Mutations in an antibody Fv designed against UPF0102 protein COU91_01690

The target was UPF0102 protein COU91_01690, from unclassified Candidatus Saccharibacteria.

Target sequence: MKTTARGNQAETAVAQQLAHEGYEIIAQNWKTSRCEIDVVARKRGIVYFVEVKYRGSMAQGTGLDYITPSKLRRLHFSARVWNQHHGWEGDWRILAAAVTTDGQDYIVQEIIELE

Starting Fv, numbered sequentially along each chain: VH: QVQLQESGPGLVKPSETLSLTCTVSGGYEAIRRNWWGWIRQPPGKGLEWIGSIYYTGSTYYNPSLKSRVTISVDTSKNQFSLKMNSMTAADTAVYYCAREQFIYRVTGPNQSSNLFAYWGQGTLVTVSS VL: QSALTQPPSVSGAPGQRVAISCTGSSAFSGGGFMAHWYQQLPRTAPKLLIYGNSKRASGVPDRFSGSQSGTSASLVITGLQPEDEADYFCQSYDRSQNELVFGTGTKVTVL

Co-folded model of the target and the binder:
């Protein structure tokens, strides 16, 4: 489901942390008629497709306790669409990021690699 | 609940290398998903950030200490470590490890920071001949 | 070299208001100044008190508040209590040096 203005800002917070970690940010909110990807980044010749989830509470410890099999399949589909669209034949990975927010501040709780 | 515990020698000779380890507990693979920092405090003095590591291995360091500091992580053991070369009496301090989080504010110019959400109890390291 | 300067000490009687300033050097003048505050009780590790200039960490009483203007931040304690006697440190990020910086520290004494 496409997110609100808070969703776009959560994506920016994740992109800013990845940049701090030495990733090159290629795209944010990349969309086609068939899919969208919250953040696309690259580091050391590997492209990373990032799914960002956020909650409207600053409570610490909110994590990515589950990513459903259907959600993972959709993330893989979106990654393949991006690769085809950009001619990418190198390594790629999927990341999931959890963000908490009160609408003004965005705390990146975690960024993890998915299979 | 995340818990952090520093371990290592309490006494180091001048010119030798300090080696400290922080063990992170509070669940399976507790060290993943976060930045982790080292901070020190000379007795009776203020806090000095030494450096930080993300669980994937990315690091950044206090520019004044960078030439003699290495921070590493071992996710299989839920540990991250500090090595500091060429210790002197000025390096006598309580050394803390801490859980570090990235924060971004959406108003005004790009406002991002890292903060230290949870701290270990600290371990005193004395440099003495 | 970036620096955050705090008064060495402040004092107040129980029930009174005290304020602690945290003033950034010119390294912080480029905008985007964000301060966090830590309380260090005697013989203990620091504890996060205020983050993002003004947000209270979990479990922190309402009598603690923070604010920011320009390259300065302030921590205010109202209704001062004996257990508030501690050292207080601000902390920020110098983007140009990619450096986390702690303030010089302030001892709060309850009279």
């Amino acid at each position: 489901m496409k997110t609100t203005a808070r969703g776009n800002q959560a994506e920016t917070a994740v992109a800013q942390q990845l940049a701090h970690e030495g990733y090159e940010i290629i795209a944010q909110n990349w969309k086609t008629s068939r899919c969208e990807i919250d953040v696309v980044a690259r580091k050391r010749g590997i492209v990373y497709f990032v799914e960002v989830k956020y909650r409207g509470s600053m409570a610490q410890g909110t994590g990515l306790d589950y990513i459903t099999p259907s959600k993972l399949r959709r993330l893989h589909f979106s990654a393949r669409v991006w690769n085809q669209h950009h001619g990418w034949e190198g390594d790629w990975r999927i990341l999931a990021a959890a963000v908490t927010t009160d609408g003004q501040d965005y705390i990146v709780q975690e960024i993890i690699e998915l299979e | 609940q995340v818990q952090l515990q520093e371990s290592g020698p309490g006494l180091v000779k001048p010119s030798e290398t300090l080696s400290l380890t922080c063990t992170v507990s509070g669940g399976y693979e507790a060290i993943r998903r976060n930045w982790w920092g080292w901070i020190r405090q000379p007795p009776g003095k203020g806090l000095e950030w030494i450096g930080s590591i993300y669980y994937t291995g990315s690091t950044y360091y206090n520019p004044s200490l960078k030439s003699r500091v290495t921070i590493s992580v071992d996710t299989s053991k839920n540990q991250f470590s500090l090595k500091m070369n060429s210790m002197t009496a000025a390096d006598t301090a309580v050394y803390y490890c801490a859980r570090e989080q990235f924060i971004y504010r959406v108003t005004g110019p790009n406002q991002s920071s890292n903060l230290f959400a949870y701290w270990g109890q600290g371990t005193l390291v004395t440099v003495s001949s | 070299q970036s620096a955050l300067t705090q008064p060495p000490s402040v004092s107040g009687a129980p029930g009174q208001r005290v304020a602690i300033s945290c003033t950034g050097s010119s390294a912080f003048s480029g905008g985007g100044f964000m301060a966090h505050w830590y309380q260090q009780l005697p013989r203990t590790a620091p504890k996060l008190l205020i983050y993002g200039n003004s947000k209270r960490a979990s479990g922190v009483p309402d009598r603690f508040s923070g604010s920011q203007s320009g390259t300065s931040a302030s921590l205010v304690i109202t209704g001062l209590q004996p257990e508030d006697e501690a050292d207080y440190f601000c902390q920020s990020y110098d983007r140009s040096q990619n450096e986390l910086v702690f303030g010089t520290g302030t001892k709060v004494t309850v009279l």

All structures and effects described here were computed, and none was confirmed by experiment.

The first mutant carried heavy-chain R32S, in CDR-H1, where the arginine had made no consistent contact with the target. Placed in the starting design, R32S shifted predicted binding strongly for the better, and the mutant became the running best. The serine only grazed target E110, I111 and I112, but the pose moved. Heavy-chain Y28 and E29 came to rest against target I112, and heavy-chain R33 gave up its salt bridge with target E110 while gaining a backbone hydrogen bond to target Q17. Heavy-chain Y54 lost its hydrogen bond to the target I111 backbone. Removing a long side chain probably let the loop settle differently along the target's C-terminal strand.

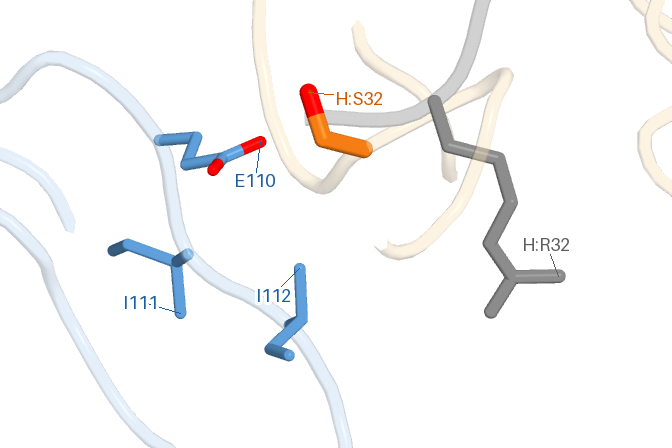
Heavy-chain R32S beside target E110, I111 and I112, with the old side chain in gray, the new one in orange and target residues in blue. Here and below, any dashes link polar atoms that lie close in one sampled model; the text goes by what most predictions agree on, which may be fewer bonds.

Heavy-chain R33L altered the neighboring residue. In the running best, this arginine lay against target L95 and I111, formed a salt bridge with target E113, and used its backbone to hydrogen-bond to target Q17 and I111. Predicted binding under R33L was impaired, and the arginine was retained. Leucine touched target L95, I111, I112 and E113, but the salt bridge and both hydrogen bonds were gone, as was a bond from heavy-chain N34 to the target Q109 backbone. The site appeared to suit a side chain with both a long aliphatic stem and a charged tip.

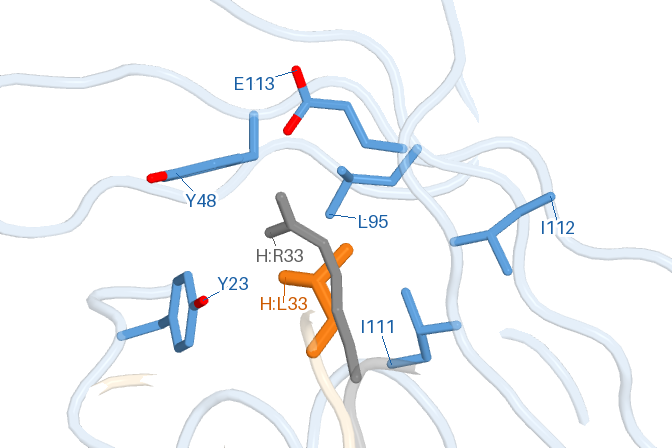
Heavy-chain R33L with target Y23, Y48, L95, I111, I112 and E113.

The next mutant combined heavy-chain Y118L + light-chain Y93F. The CDR-H3 tyrosine had only brushed target Q109, whereas the CDR-L3 tyrosine hydrogen-bonded to target H20. For this binder, the pair was predicted to hinder binding severely, and it was discarded. Neither new residue held a contact with the target, and heavy-chain Y60 lost a hydrogen bond to target E21. Phenylalanine lacks the hydroxyl that had reached target H20, but the loss could not be assigned to either mutation alone.

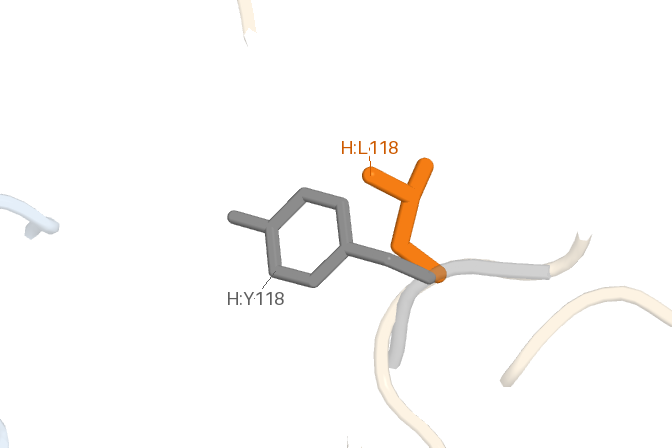
Heavy-chain Y118L, with the old binder laid onto the new pose and no target residue close enough to be drawn.

Heavy-chain W35R + Y104L replaced two aromatic residues. The CDR-H1 tryptophan had rested on target Q17, H20 and E21, with a hydrogen bond to E21. The CDR-H3 tyrosine had covered target T12, A13 and Q16 while pairing its backbone with that of target Y106. The effect on the binder's predicted hold was to tighten it, and this mutant became the running best. Leucine kept the backbone pairing and the contacts with target T12 and A13, whereas arginine found no stable partner. Heavy-chain F102 gained contact with target H20, and heavy-chain T56 a hydrogen bond to target K43. Since other contacts were lost, the gain had no clear explanation, and neither mutation could be credited separately.

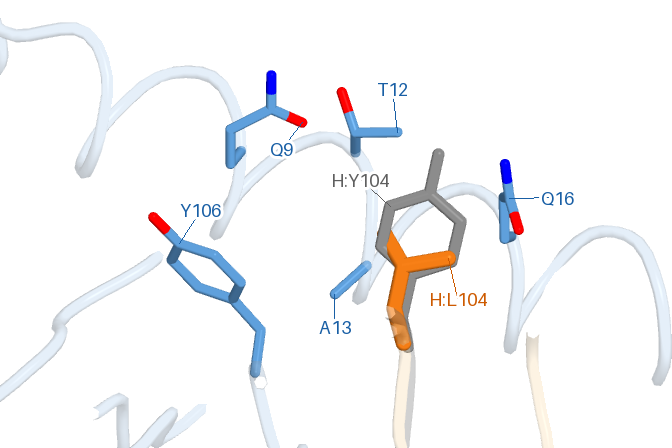
Heavy-chain Y104L with target Q9, T12, A13, Q16 and Y106.

Heavy-chain R105N changed a CDR-H3 arginine that lay along target Q104 and D105 and formed a salt bridge with D105. Binding was predicted to be greatly weakened relative to the running best, which therefore stood. The mutant could not be placed on the target with confidence, so its contacts could not be interpreted. Asparagine is short and neutral, and the missing charge pair was a plausible cause.

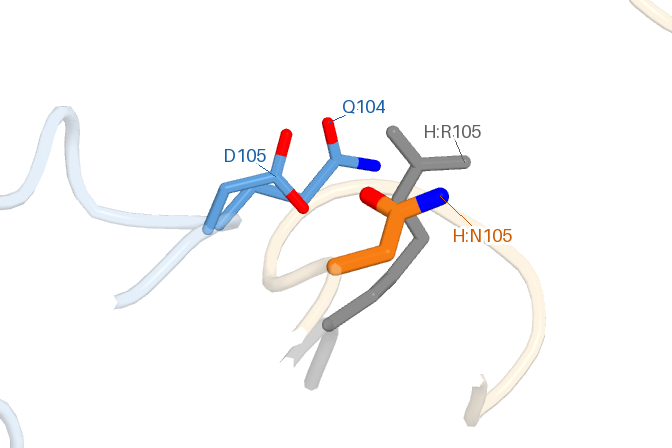
Heavy-chain R105N, laid onto the earlier design's pose, with target Q104 and D105.

In CDR-H2, heavy-chain Y54K replaced a ring that sat against target E21. Predicted binding suffered badly, and the mutation was not kept. Lysine still touched target E21 and hydrogen-bonded to its backbone, but it brought a positive charge close to target K43, and heavy-chain T56 lost its bond to that residue. Repulsion between the two lysines probably outweighed any benefit of the nearby glutamate.

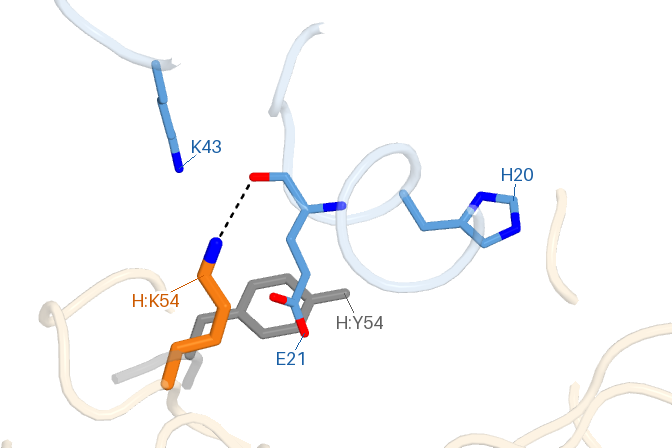
Heavy-chain Y54K with target H20, E21 and K43.

Heavy-chain T56S + F102N changed the threonine bonded to target K43 together with a central CDR-H3 residue. The phenylalanine had contacted target A13, Q16, Q17, H20 and V108, and its backbone paired with that of V108. Introduced into the running best, these mutations shifted predicted binding sharply for the worse and were dropped. No reliable pose emerged. Exchanging a large ring between the target's helix and strand for a small polar group seemed the likelier cause, although the conservative T56S was never tested separately.

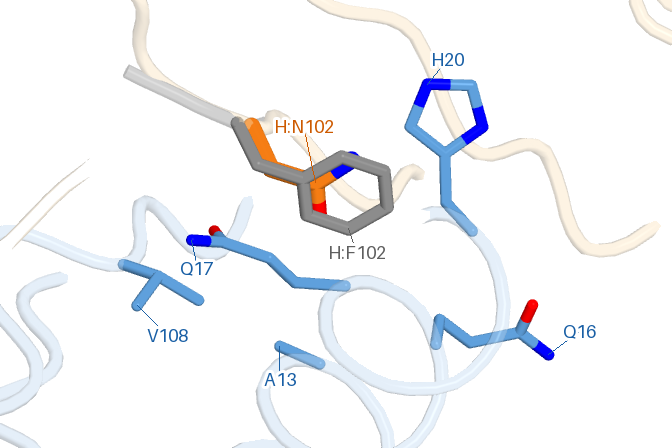
Heavy-chain F102N with target A13, Q16, Q17, H20 and V108.

Heavy-chain Y28V + I103G shortened two side chains. The tyrosine had leaned on target L64 and I112, and the isoleucine on target D105 and I107. Under this pair, predicted binding was heavily impaired, and the running best was unchanged. Valine kept target I112 but exchanged L64 for D65, while glycine only skimmed target Y106 and I107. Heavy-chain R105 also lost its packing against target D105. Reduced hydrophobic coverage and a more flexible CDR-H3 may both have contributed.

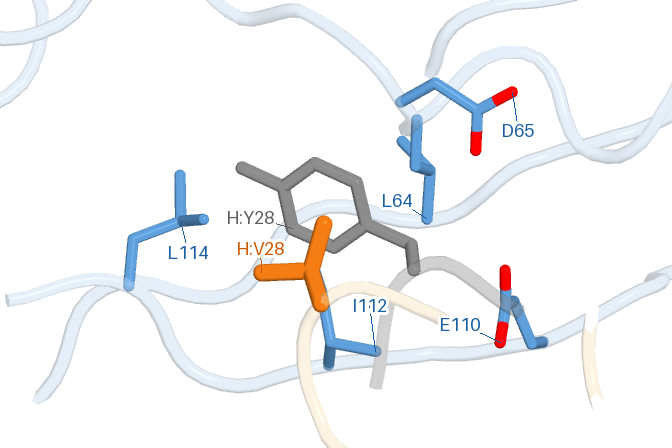
Heavy-chain Y28V with target L64, D65, E110, I112 and L114.

Light-chain Y51F removed the hydroxyl from a framework tyrosine that touched target I107. For this binder, the mutation was predicted to be essentially neutral, and it was not carried forward. Phenylalanine kept the contact with target I107 and added one with target M58. With nonpolar partners such as these, the ring seemed sufficient and the hydroxyl dispensable.

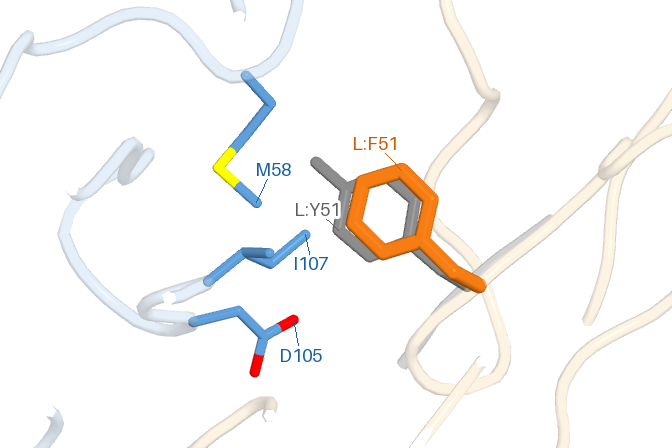
Light-chain Y51F with target M58, D105 and I107.

Heavy-chain R105M returned to the arginine that lay against target Q104 and paired with target D105. The binder's predicted hold became much looser, and arginine again stayed. The Fv adopted a different pose, in which methionine rested on target E110. Because a long neutral side chain had fared poorly, just as a short one had, the positive charge was probably what helped hold CDR-H3 in place.

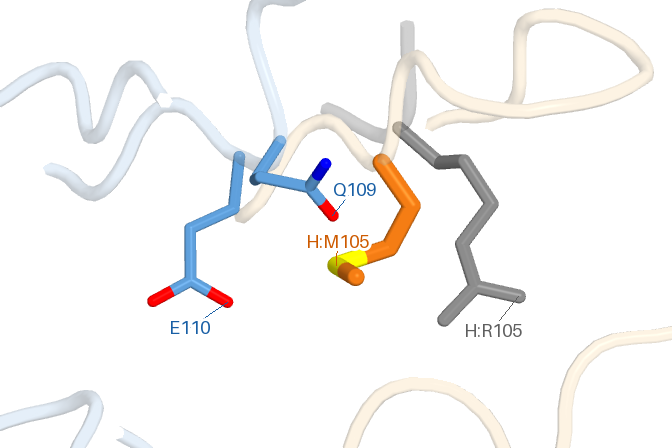
Heavy-chain R105M near target Q109 and E110, with the old binder laid onto the new pose.

Heavy-chain N110T altered a CDR-H3 asparagine that made only glancing contact with target Q16. Predicted binding was about unchanged relative to the running best, and the mutation was not adopted. Threonine had no lasting contact with the target, although heavy-chain V106 gained one with target Q104. This peripheral position appeared to accept either small polar residue.

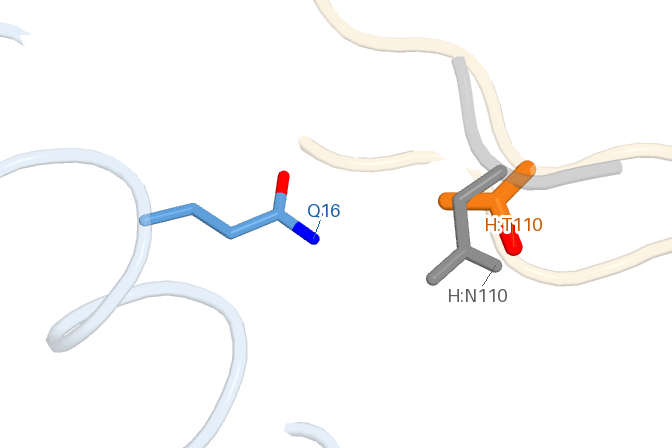
Heavy-chain N110T with target Q16.

Heavy-chain Y118Q changed, this time on its own, the tyrosine that brushed target Q109. Predicted binding suffered greatly, and the tyrosine was kept. Glutamine did not engage the target, and CDR-H1 rearranged. Heavy-chain R33 left target L95 and I111 for I112 and a salt bridge with E110, much as in the starting design, while heavy-chain E29 lost target I112. The tyrosine's slight direct contact could not explain so large an effect. Its ring may instead have supported the base of CDR-H3 and, indirectly, the adjacent loop.

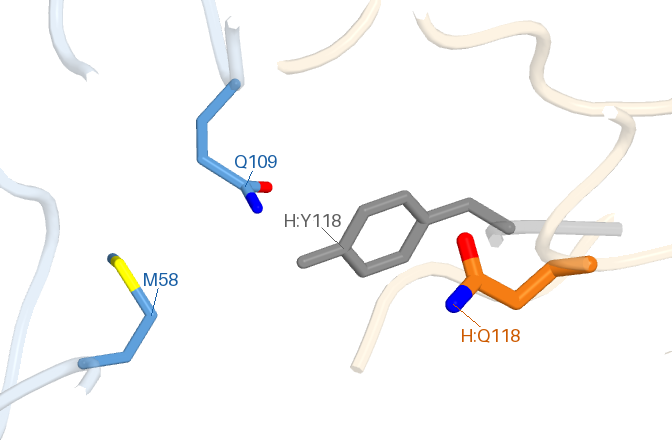
Heavy-chain Y118Q with target M58 and Q109.

Heavy-chain N114F put an aromatic ring at a CDR-H3 position that had no regular contact with the target. When placed in the running best, it shifted predicted binding favorably, and the mutant took over as the running best. Phenylalanine itself only just reached target E21. However, heavy-chain R35 now formed a salt bridge with E21, and heavy-chain Y54 both touched and hydrogen-bonded to target Y23, while heavy-chain T56 lost its bond to target K43. The ring probably acted indirectly, by helping to position nearby binder side chains.

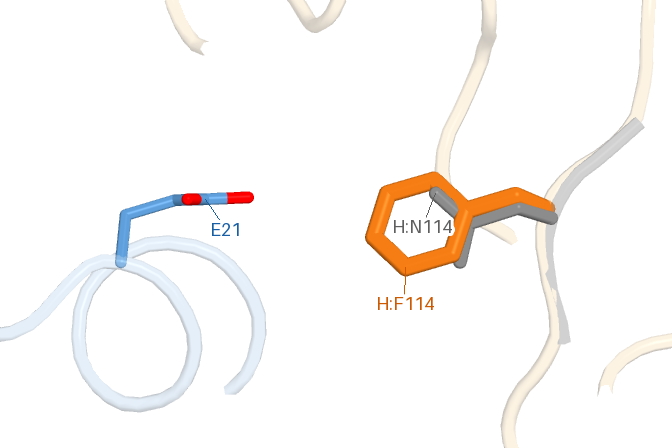
Heavy-chain N114F with target E21.

Heavy-chain Y28S + R33G trimmed two CDR-H1 residues. The tyrosine by then covered target I112 and L114, and the arginine retained its contacts with target L95 and I111, its backbone bond to I111 and its salt bridge with target E113. Predicted binding under these mutations was impaired, and they were set aside. Serine only grazed target I112, as glycine did target I111. Heavy-chain E29 and N34 lost their hydrogen bonds to the target backbone, and new bonds from heavy-chain Y55, T56 and Y60 apparently did not compensate. The result agreed with the earlier mutants at these positions in suggesting that this strand favored large side chains.

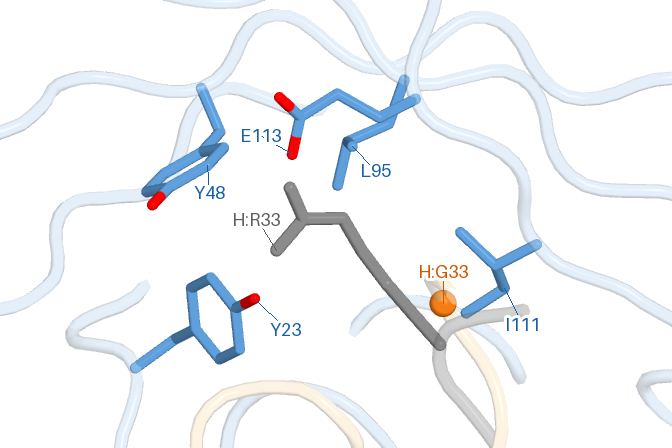
Heavy-chain R33G with target Y23, Y48, L95, I111 and E113.

Heavy-chain R99K + Y118R changed both ends of CDR-H3. The arginine had hydrogen-bonded to the target Q109 backbone and formed a salt bridge with target E110, and the tyrosine now lay against target Q60. For this binder, the combination was predicted to hinder binding, so the running best remained. Lysine kept the hydrogen bond but not the salt bridge, and the new arginine had no persistent target contact. Heavy-chain E29 lost its contacts with target I112 and E113. Either mutation could have been responsible, since a charge pair was gone and the tyrosine had already proved sensitive to replacement.

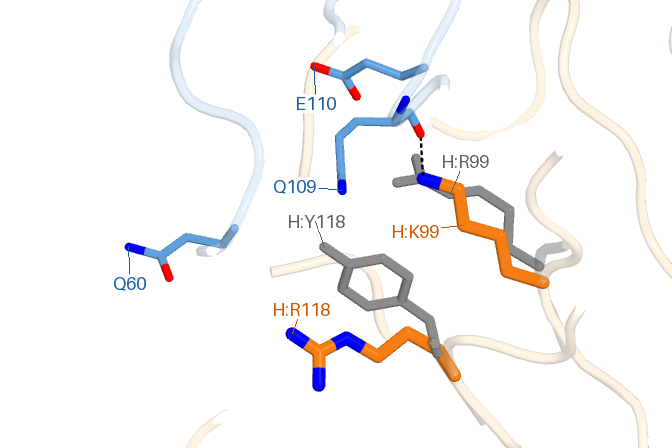
Heavy-chain R99K + Y118R with target Q60, Q109 and E110.

The best design overall carried heavy-chain R32S + W35R + Y104L + N114F, with the light chain unchanged. Its interface was modelled with confidence, and its predicted binding was far better than that of the starting design.

Final sequence: VH: QVQLQESGPGLVKPSETLSLTCTVSGGYEAISRNRWGWIRQPPGKGLEWIGSIYYTGSTYYNPSLKSRVTISVDTSKNQFSLKMNSMTAADTAVYYCAREQFILRVTGPNQSSFLFAYWGQGTLVTVSS VL: QSALTQPPSVSGAPGQRVAISCTGSSAFSGGGFMAHWYQQLPRTAPKLLIYGNSKRASGVPDRFSGSQSGTSASLVITGLQPEDEADYFCQSYDRSQNELVFGTGTKVTVL

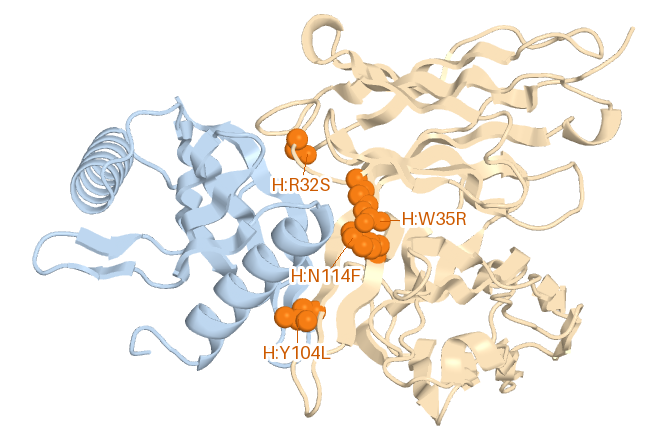
The whole final complex, with the target in pale blue, the binder in pale orange and the side chains that differ from the start as orange spheres.

Taken together, the predictions favored a binder that followed the target's C-terminal strand while covering the adjacent helix. Heavy-chain F102, L104 and V106 paired their backbones with target V108, Y106 and Q104 and presented hydrophobic side chains to the helix between target Q9 and Q17. Heavy-chain I103 and an aromatic ring at light-chain position 51 covered target I107. Farther along, the preferred arrangement had a small residue at heavy-chain position 32, with heavy-chain Y28 over target I112 and L114. Arginines met the acidic residues, with heavy-chain R105 at target D105, R33 at E113, R99 at E110 and R35 at E21, and the evidence was strongest for the first two. Light-chain K55 added salt bridges to target D102 and D105, but was not varied.

The predictions also favored aromatic residues at heavy-chain positions 54, 114 and 118, even though the latter two touched little of the target. They argued against neutralizing heavy-chain R105 or R33, placing a positive charge beside target K43, or replacing heavy-chain Y118. Less certainly, because the mutations came in pairs, they also argued against shrinking heavy-chain Y28, F102 or I103.